# Fitting an antibody to bacterial acylphosphatase

A glutamate sits in a loop of bacterial acylphosphatase, just past the end of a helix. In the starting model of this antibody Fv, a heavy-chain loop gathered around it, offering both backbone and side chains. All structures and binding outcomes here were computational predictions, and none was measured.

Target: MQVFYSGRVQGVGFRYTVRATATGYEVAGTVANLADGRVQLIVEGAPEELESFRQAIRDSGLAHFIEHEEVTRSDARNDFRGFEIVR

Starting design: VH: QVQLQESGPGLVKPSETLSLTCTVSGSSLSKYLWHWVRQPPGKGLEGLGVIKKLGSTNYNSALMSRVTISKDNSKSQVSLKMSSLTAADTAVYYCARVDPILGMDVWGQGTTVTVSS VL: DIQMTQSPSSLSASLGDRVTISCSASQGIYNNLNWYQQKPDGTVKLLIYYASKLHSGVPSRFSGSGSGTDYTLTISSLQPEDIATYYCQQWFSLPWTFGGGTKLEIK

Predicted structure:
């Protein structure tokens, strides 16, 4: 699952709270600031875990920073070992 | 109504293995995380480890070689095993349900374990 | 691991007083902090999650605030049933860690 977050999502601790939220889910992947001002989330796991994780980000203290969420789903590539902030 | 009840031996000898069970009623095991927390006499709360929804675990860094947490969804039980006990392991042991958003929203009553010769 | 330091370790106050308890983290935790109440009988309850959000059923006299490394639990008007030990806990990074506790007594 890939998610692009738009809004006031950079410079506000967004990536750090996403990483903290990931500690409660069995997911692996990355979160990164993009040069265009968005935040990119790439995450793999069981479909139910992925949807619960995405909803937890929406229900967290980050909710008011998110103006738009663009979600793309695909098959897992098994490229990740845990959850990391990358750039 | 969710209830968590810890059970196990009250007295255990040094070097032996502690085995505790948390019996859960009124809640699914598979929808939550489960945390074991202990409190030595007169001291604060210390997390021992967590078992996640699908069974992966994370343990207290100082204790990770001695601690194992498992669960049995069919029996509604979460288990703690701790090897190589010493007197420093004397404590009240709690289990807690962890909601991924709220944190430890339901706690057991705790069970006292004394490690003594 | 993230160390959590609570102050004071114990506190005595009168009924109706405003009580403030502090919690400091060894690094920024971005509001990933909870407060728990442990009654004298050992019963533990969640009070506050995500630094400032009140858990369902918790009296409105309890509030949480803070950011970065420094967080505060406030009881606006102390009641007899608030005799307890209060713990902060970070969930920013595994392993999740507790503060040392603040024991609250009524004069």
């Amino acid at each position: 699952m890939q998610v692009f977050y738009s809004g006031r999502v950079q410079g506000v601790g967004f990536r750090y709270t996403v990483r903290a939220t990931a500690t409660g889910y069995e997911v692996a992947g990355t979160v990164a600031n993009l040069a265009d001002g968005r935040v990119q989330l790439i995450v793999e796991g069981a479909p139910e875990e992925l949807e619960s994780f995405r909803q937890a980000i929406r229900d967290s203290g980050l909710a008011h920073f998110i103006e738009h969420e663009e979600v793309t789903r695909s098959d897992a590539r098994n490229d990740f070992r845990g959850f990391e902030i990358v750039r | 109504q969710v209830q968590l009840q810890e059970s196990g031996p009250g007295l255990v000898k040094p070097s032996e293995t502690l085995s505790l069970t948390c019996t859960v009623s009124g809640s699914s095991l598979s929808k939550y995380l489960w945390h074991w927390v202990r409190q030595p006499p007169g001291k604060g709360l210390e997390g021992l480890g967590v078992i996640k929804k699908l069974g992966s675990t994370n343990y207290n860094s100082a204790l990770m070689s001695r601690v194992t947490i498992s669960k049995d969804n069919s029996k509604s039980q979460v288990s703690l095993k701790m090897s190589s006990l010493t007197a420093a392991d004397t404590a009240v042991y709690y289990c807690a349900r962890v909601d991924p958003i709220l944190g430890m929203d339901v706690w057991g009553q705790g069970t006292t374990v004394t490690v003594s010769s | 691991d993230i160390q959590m330091t609570q102050s004071p370790s114990s506190l005595s106050a009168s009924l109706g007083d405003r009580v403030t308890i502090s919690c400091s983290a060894s690094q920024g935790i971005y509001n990933n902090l909870n407060w728990y109440q442990q009654k004298p009988d050992g019963t533990v309850k969640l009070l506050i999650y995500y630094a400032s959000k009140l858990h369902s059923g918790v009296p409105s006299r309890f509030s949480g605030s803070g950011s970065g490394t420094d967080y505060t639990l406030t009881i606006s008007s102390l009641q007899p049933e608030d005799i307890a030990t209060y713990y902060c806990q970070q969930w920013f990074s595994l392993p999740w860690t507790f503060g040392g506790g603040t024991k609250l007594e009524i004069k």

Antibody residues carry H: or L: for the heavy or light chain and are numbered sequentially along each chain, not by an antibody scheme. Target residues have no prefix.

The glutamate was E26, and its partner was CDR-H2, which also reached E49. CDR-H3 lay against Y25, A56 and D59, while the light chain covered the helix bearing Y16, T17, A20 and T23. Each mutant was built from, and compared with, the best design so far, called the working design.

## 1. H:G55→I

For the H:G55→I mutant, binding was expected to be far weaker than the working design's. The CDR-H2 glycine had only grazed E26, and with isoleucine the antibody could not be placed reliably. A branched side chain may have disturbed the loop's shape. The mutation was dropped.

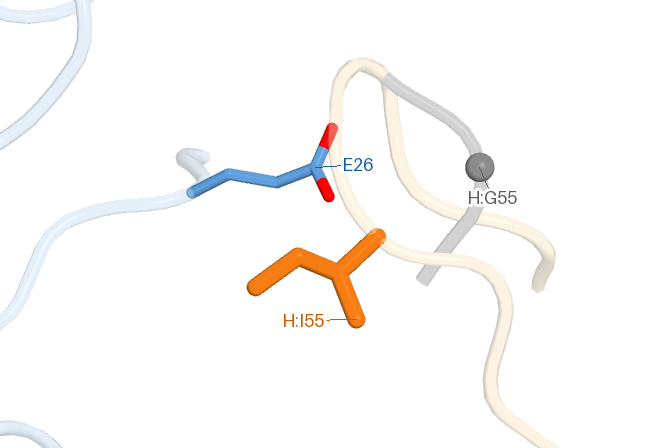
H:G55→I laid onto the earlier design's pose near E26, with the old residue gray, the new side chain orange and the target blue. Each close-up shows one of several predicted models, with close polar atoms joined by dashes; the text follows the consensus of the predictions, so the two can differ.

## 2. H:K53→H/L:Y30→F

Modeled next was H:K53→H/L:Y30→F, which appeared to impair binding severely. H:K53 in CDR-H2 had formed a salt bridge with E49, and L:Y30 in CDR-L1 had rested against Y16. The pair gave no trustworthy complex and was discarded, and this mutant alone could not show which change was responsible.

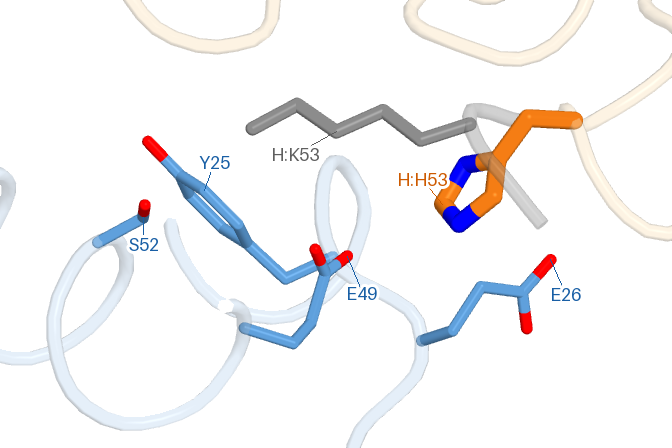
H:K53→H with target residues Y25, E26, E49 and S52.

## 3. L:Y30→F

With only L:Y30→F in place, the target was predicted to be engaged about as well as by the working design. Phenylalanine met Y16 as tyrosine had, so the hydroxyl seemed dispensable, though tyrosine stayed. That pointed to H:K53→H as the likely problem in the previous pair: histidine is shorter than lysine and mostly uncharged, a poorer partner for E49.

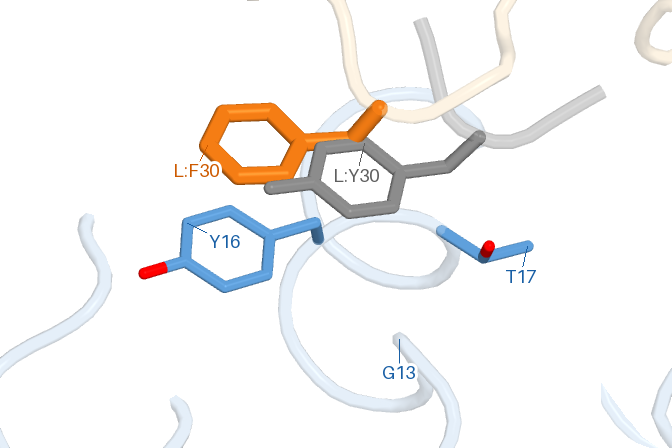
L:Y30→F with target residues G13, Y16 and T17.

## 4. H:L54→M

Once H:L54→M was introduced, the antibody became a much weaker binder in the model. The CDR-H2 leucine had leaned on E26 and hydrogen-bonded to it through its backbone. Methionine gave no dependable pose, leaving the cost of this mild substitution unexplained. Leucine was retained.

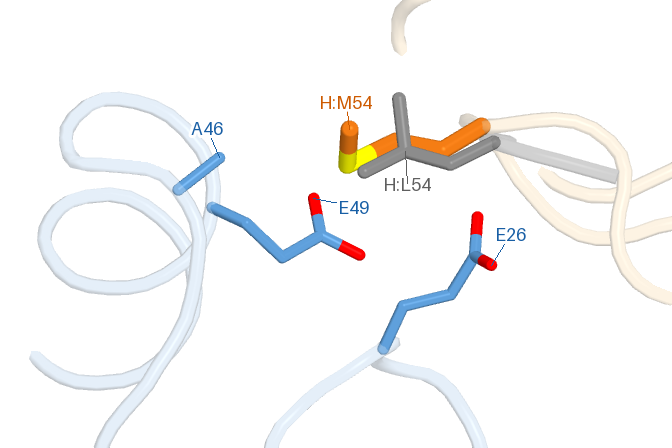
H:L54→M with target residues E26, A46 and E49.

## 5. L:K53→D

The L:K53→D mutant showed a large loss of predicted affinity and was set aside. This CDR-L2 lysine had merely brushed G61, and the mutant had no convincing placement. The target carries acidic residues in that region, including D59, so charge repulsion was one possible cause.

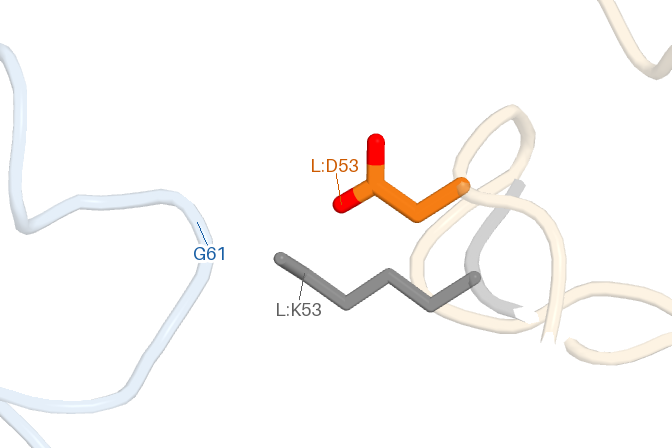
L:K53→D with target residue G61.

## 6. H:L33→E/H:G55→K

For H:L33→E/H:G55→K, expected binding fell far below the working design's. H:L33 in CDR-H1 had covered G24, while H:G55 lay at the edge of E26. No reliable complex emerged. Putting a charge into a nonpolar contact could have been costly, as could altering the loop glycine, but the effects were not separated. Neither mutation was kept.

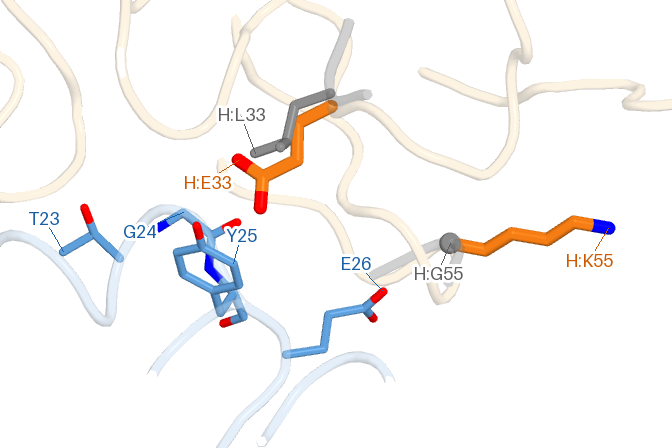
H:L33→E/H:G55→K laid onto the earlier design's pose, with target residues T23, G24, Y25 and E26.

## 7. H:K53→R/H:S56→K

Here the model carried H:K53→R/H:S56→K, and the pair appeared to enhance binding. H:R53 preserved the salt bridge with E49 and added a hydrogen bond to S52. H:K56 gave up serine's side-chain hydrogen bond to E26 but kept the backbone bond and the packing.

Arginine's broad, charged tip can reach neighboring turns of a helix, which may explain the gain, although neither CDR-H2 mutation was tested alone. Both entered the working design.

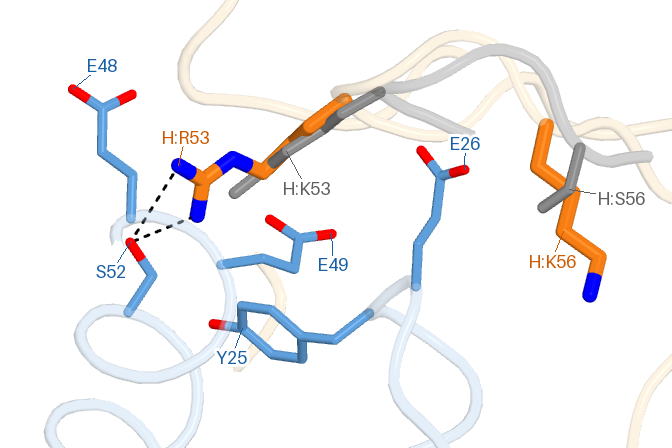
H:K53→R/H:S56→K with target residues Y25, E26, E48, E49 and S52.

## 8. H:P100→F

With H:P100→F in place, modeled engagement was worse than the working design's. The CDR-H3 proline had sat against Y25. Phenylalanine reached both G24 and Y25, but H:I101 came away from A56 and L:Y50 from T17. The larger ring, or the loss of proline's rigidity, may have shifted the surrounding interface. Proline stayed.

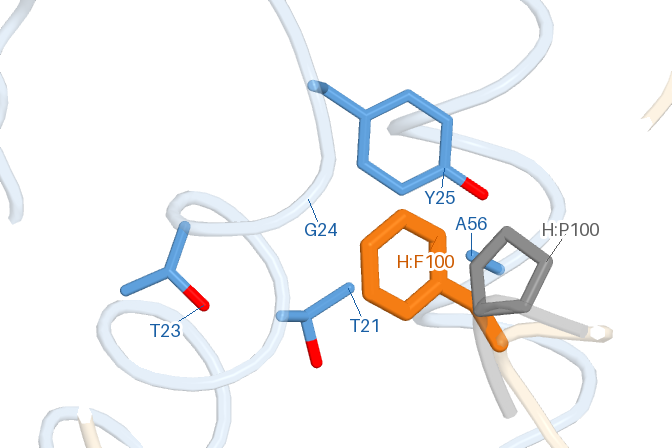
H:P100→F with target residues T21, T23, G24, Y25 and A56.

## 9. H:M104→F

After H:M104→F was introduced, the antibody was predicted to bind neither more tightly nor more weakly. Neither side chain at this CDR-H3 position made lasting contact with the target. Elsewhere, L:W96 settled against T23 while L:Y50 lost its packing on T17, possibly an even trade. The mutation was not adopted.

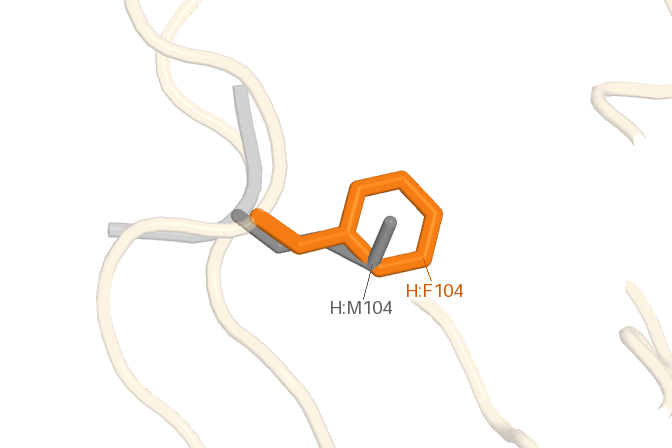
H:M104→F, with no target residue close enough to be drawn.

## 10. H:K52→N/H:L54→F

The H:K52→N/H:L54→F mutant brought a steep drop in predicted affinity. H:K52 had hydrogen-bonded to the backbone of T23 and lain against E26. H:L54 had made its backbone bond to E26 and, by now, touched both E26 and E49.

The mutant could not be positioned with confidence and was dropped. Asparagine lacks lysine's reach and charge, and phenylalanine is bulkier than leucine, so either could have unsettled CDR-H2.

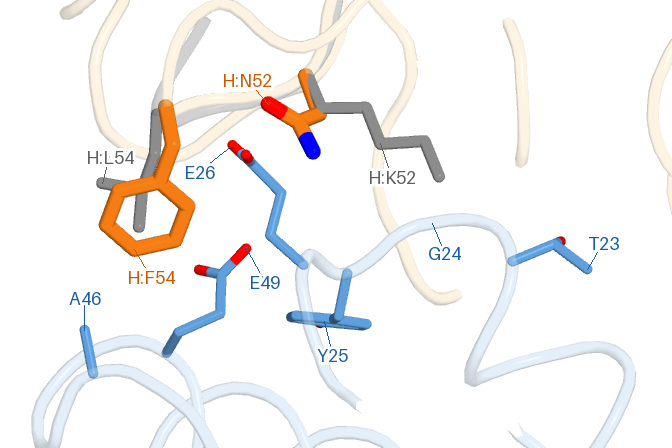
H:K52→N/H:L54→F laid onto the earlier design's pose, with target residues including T23, E26 and E49.

## 11. L:W91→A

For the L:W91→A mutant, binding was expected to be stronger than the working design's. The CDR-L3 tryptophan had pressed on A20, whereas alanine only skimmed A20 and T23. The contacts did not account for the gain, though removing a bulky ring may have let the light chain sit more comfortably on the helix. The mutation was carried forward.

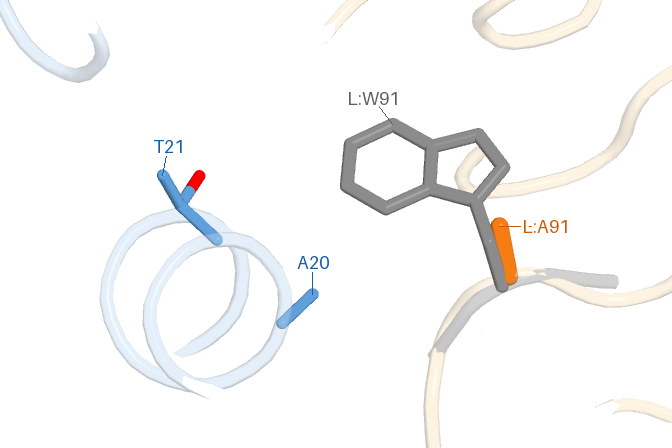
L:W91→A with target residues A20 and T21.

## 12. H:G55→L/L:N32→R

When H:G55→L/L:N32→R was modeled, it appeared to impair binding greatly. H:G55 had by now acquired a backbone hydrogen bond to E26, which leucine preserved. In CDR-L1, arginine kept asparagine's contact with A20, packed against T21, and hydrogen-bonded to T21 and the backbone of T17. H:P100 also reached G24, and L:Y50 engaged S60.

However, H:R53 lost its bond to S52, and H:K56 lost its backbone bond and packing with E26. The new contacts apparently could not make up for a loosened CDR-H2. Neither mutation could be blamed individually, and both were discarded.

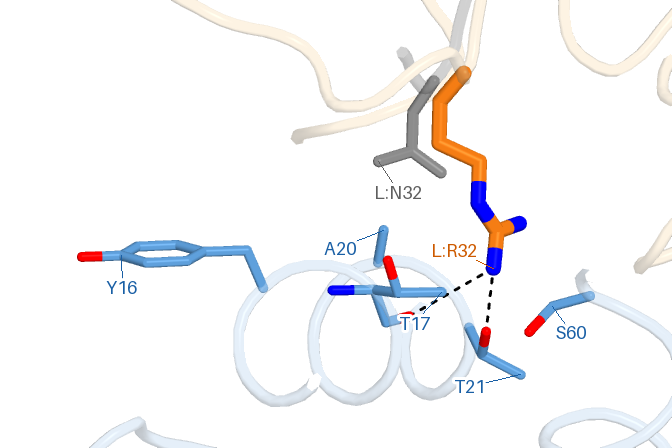
L:N32→R with target residues Y16, T17, A20, T21 and S60.

## 13. H:G55→Y

With H:G55→Y in place, the target was predicted to be engaged less well than by the working design. Tyrosine lost glycine's backbone hydrogen bond and hardly met E26, although H:R53 gained packing against Y25 and E49. Glycine may have adopted the local backbone shape more easily, and it was retained.

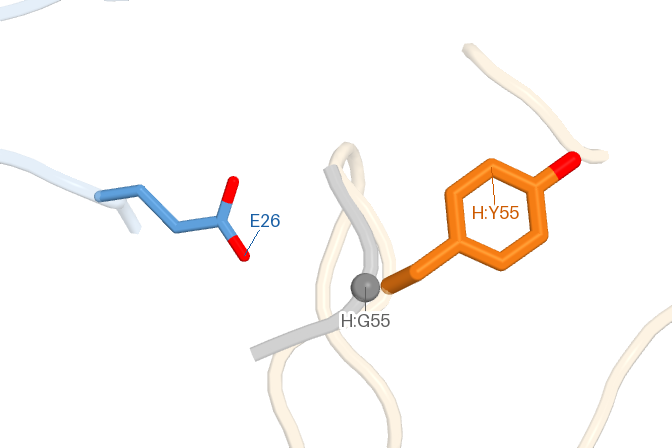
H:G55→Y with target residue E26.

## 14. L:S93→E

Introducing L:S93→E made the antibody neither a tighter nor a weaker binder in the model. The CDR-L3 serine had only fleeting contact with R19 and T23, while glutamate formed a salt bridge with R19. Exposed charge pairs often do little more than repay the cost of displacing water, which may have applied here. Serine stayed.

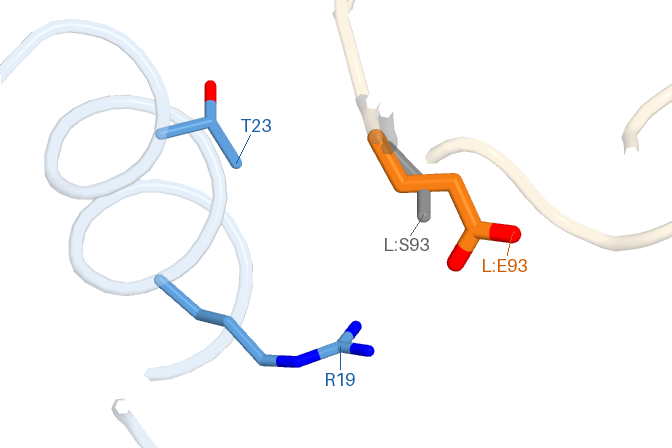
L:S93→E with target residues R19 and T23.

## 15. L:L94→N

The L:L94→N mutant lost predicted affinity and was not kept. The CDR-L3 leucine had nestled against T23. Asparagine instead hydrogen-bonded to that residue's backbone, and L:W96 picked up packing on it. These contacts seemed a poor exchange for leucine's nonpolar surface.

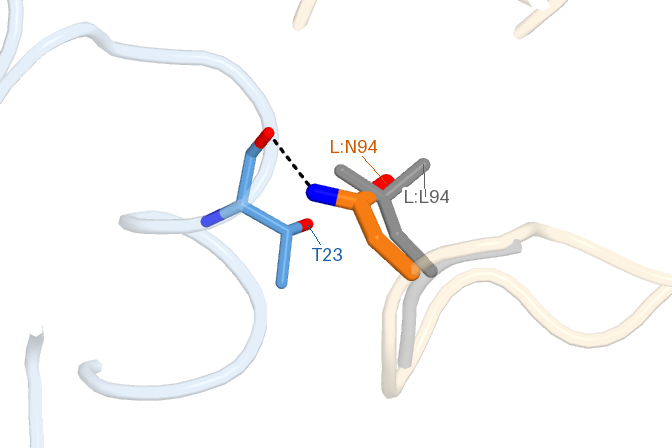
L:L94→N with target residue T23.

## 16. L:L94→M

For L:L94→M, expected binding was on par with the working design's. Methionine lay against T23 much as leucine had. Together with the asparagine result, this suggested that nonpolar character mattered more here than exact shape. Leucine remained.

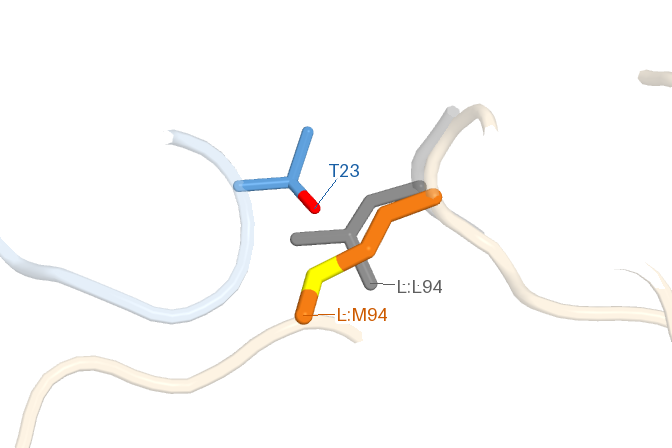
L:L94→M with target residue T23.

## 17. H:G103→L

The mutation modeled here was H:G103→L, and it appeared to enhance binding. Neither glycine nor leucine at this CDR-H3 position touched the target steadily, but the surroundings changed. H:L102 gained packing on T21 and H:K52 on G24, while H:P100 exchanged its packing on Y25 for a backbone hydrogen bond. L:Y50 lost a hydrogen bond to T17.

Leucine may have acted indirectly, steadying CDR-H3 in a shape that presented its neighbors better. It joined the working design.

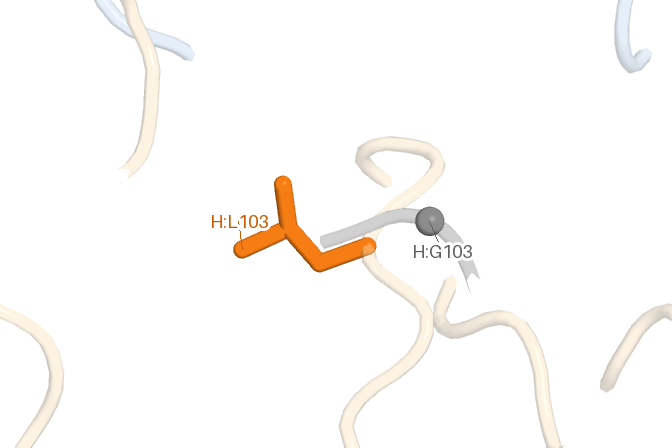
H:G103→L, with no target residue close enough to be drawn.

## 18. H:L54→M/H:G55→R

With H:L54→M/H:G55→R in place, predicted engagement roughly matched the working design's. Methionine kept leucine's contacts with E26 and E49 and also reached A46. Arginine lost glycine's backbone bond to E26, scarcely touching that residue, and H:K56 lost its own backbone bond there.

The pair was not adopted, but it was instructive, since H:L54→M alone had been very damaging in the starting design. Either the neighboring arginine or the mutations accumulated since may have made methionine tolerable.

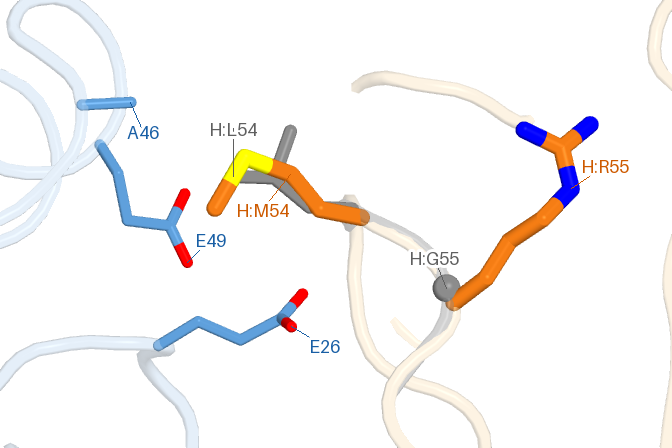
H:L54→M/H:G55→R with target residues E26, A46 and E49.

## The final design

The best design overall was mutant 17, carrying H:K53→R/H:S56→K/H:G103→L/L:W91→A. Its predicted binding was far better than the starting design's, and its interface was modeled with confidence.

Final design: VH: QVQLQESGPGLVKPSETLSLTCTVSGSSLSKYLWHWVRQPPGKGLEGLGVIKRLGKTNYNSALMSRVTISKDNSKSQVSLKMSSLTAADTAVYYCARVDPILLMDVWGQGTTVTVSS VL: DIQMTQSPSSLSASLGDRVTISCSASQGIYNNLNWYQQKPDGTVKLLIYYASKLHSGVPSRFSGSGSGTDYTLTISSLQPEDIATYYCQQAFSLPWTFGGGTKLEIK

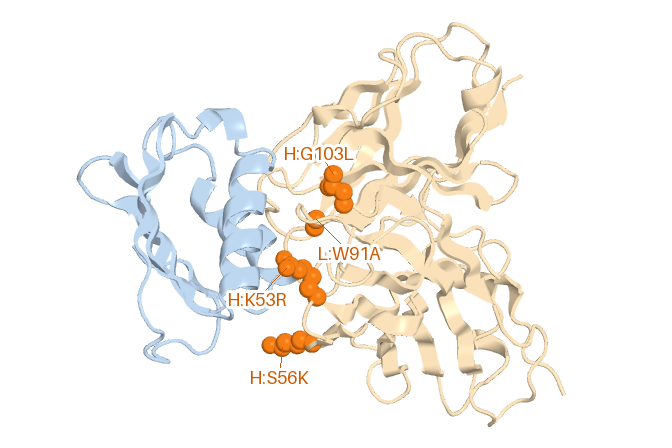
The whole final complex, with the target pale blue, the binder pale orange and the side chains that differ from the start as orange spheres.

## What this target wants from a binder

The predictions favored a positively charged CDR-H2 facing E26 and E49. The backbones of H:L54, H:G55 and H:K56 hydrogen-bonded to E26, H:K52 reached the backbone of T23, and arginine at H:53 linked E49 with S52. Glycine was the safest choice at H:55, as every mutant replacing it fared worse except the one pairing arginine with H:M54.

Around that loop, the models favored mostly nonpolar contacts: H:L33 on G24, H:I101 on A56, D59 and S60, and H:L102 on T21 and G24. CDR-H3 did best with proline at H:100 and leucine at H:103. On the light chain, aromatic rings at L:30 and L:92 met Y16, leucine or methionine at L:94 suited T23, and alanine was preferred to tryptophan at L:91.

The predictions argued against aspartate at L:53, asparagine at L:94, phenylalanine at H:100 and probably histidine at H:53. Extra contacts alone did not ensure better computed binding, particularly when CDR-H2 lost part of its hold on E26.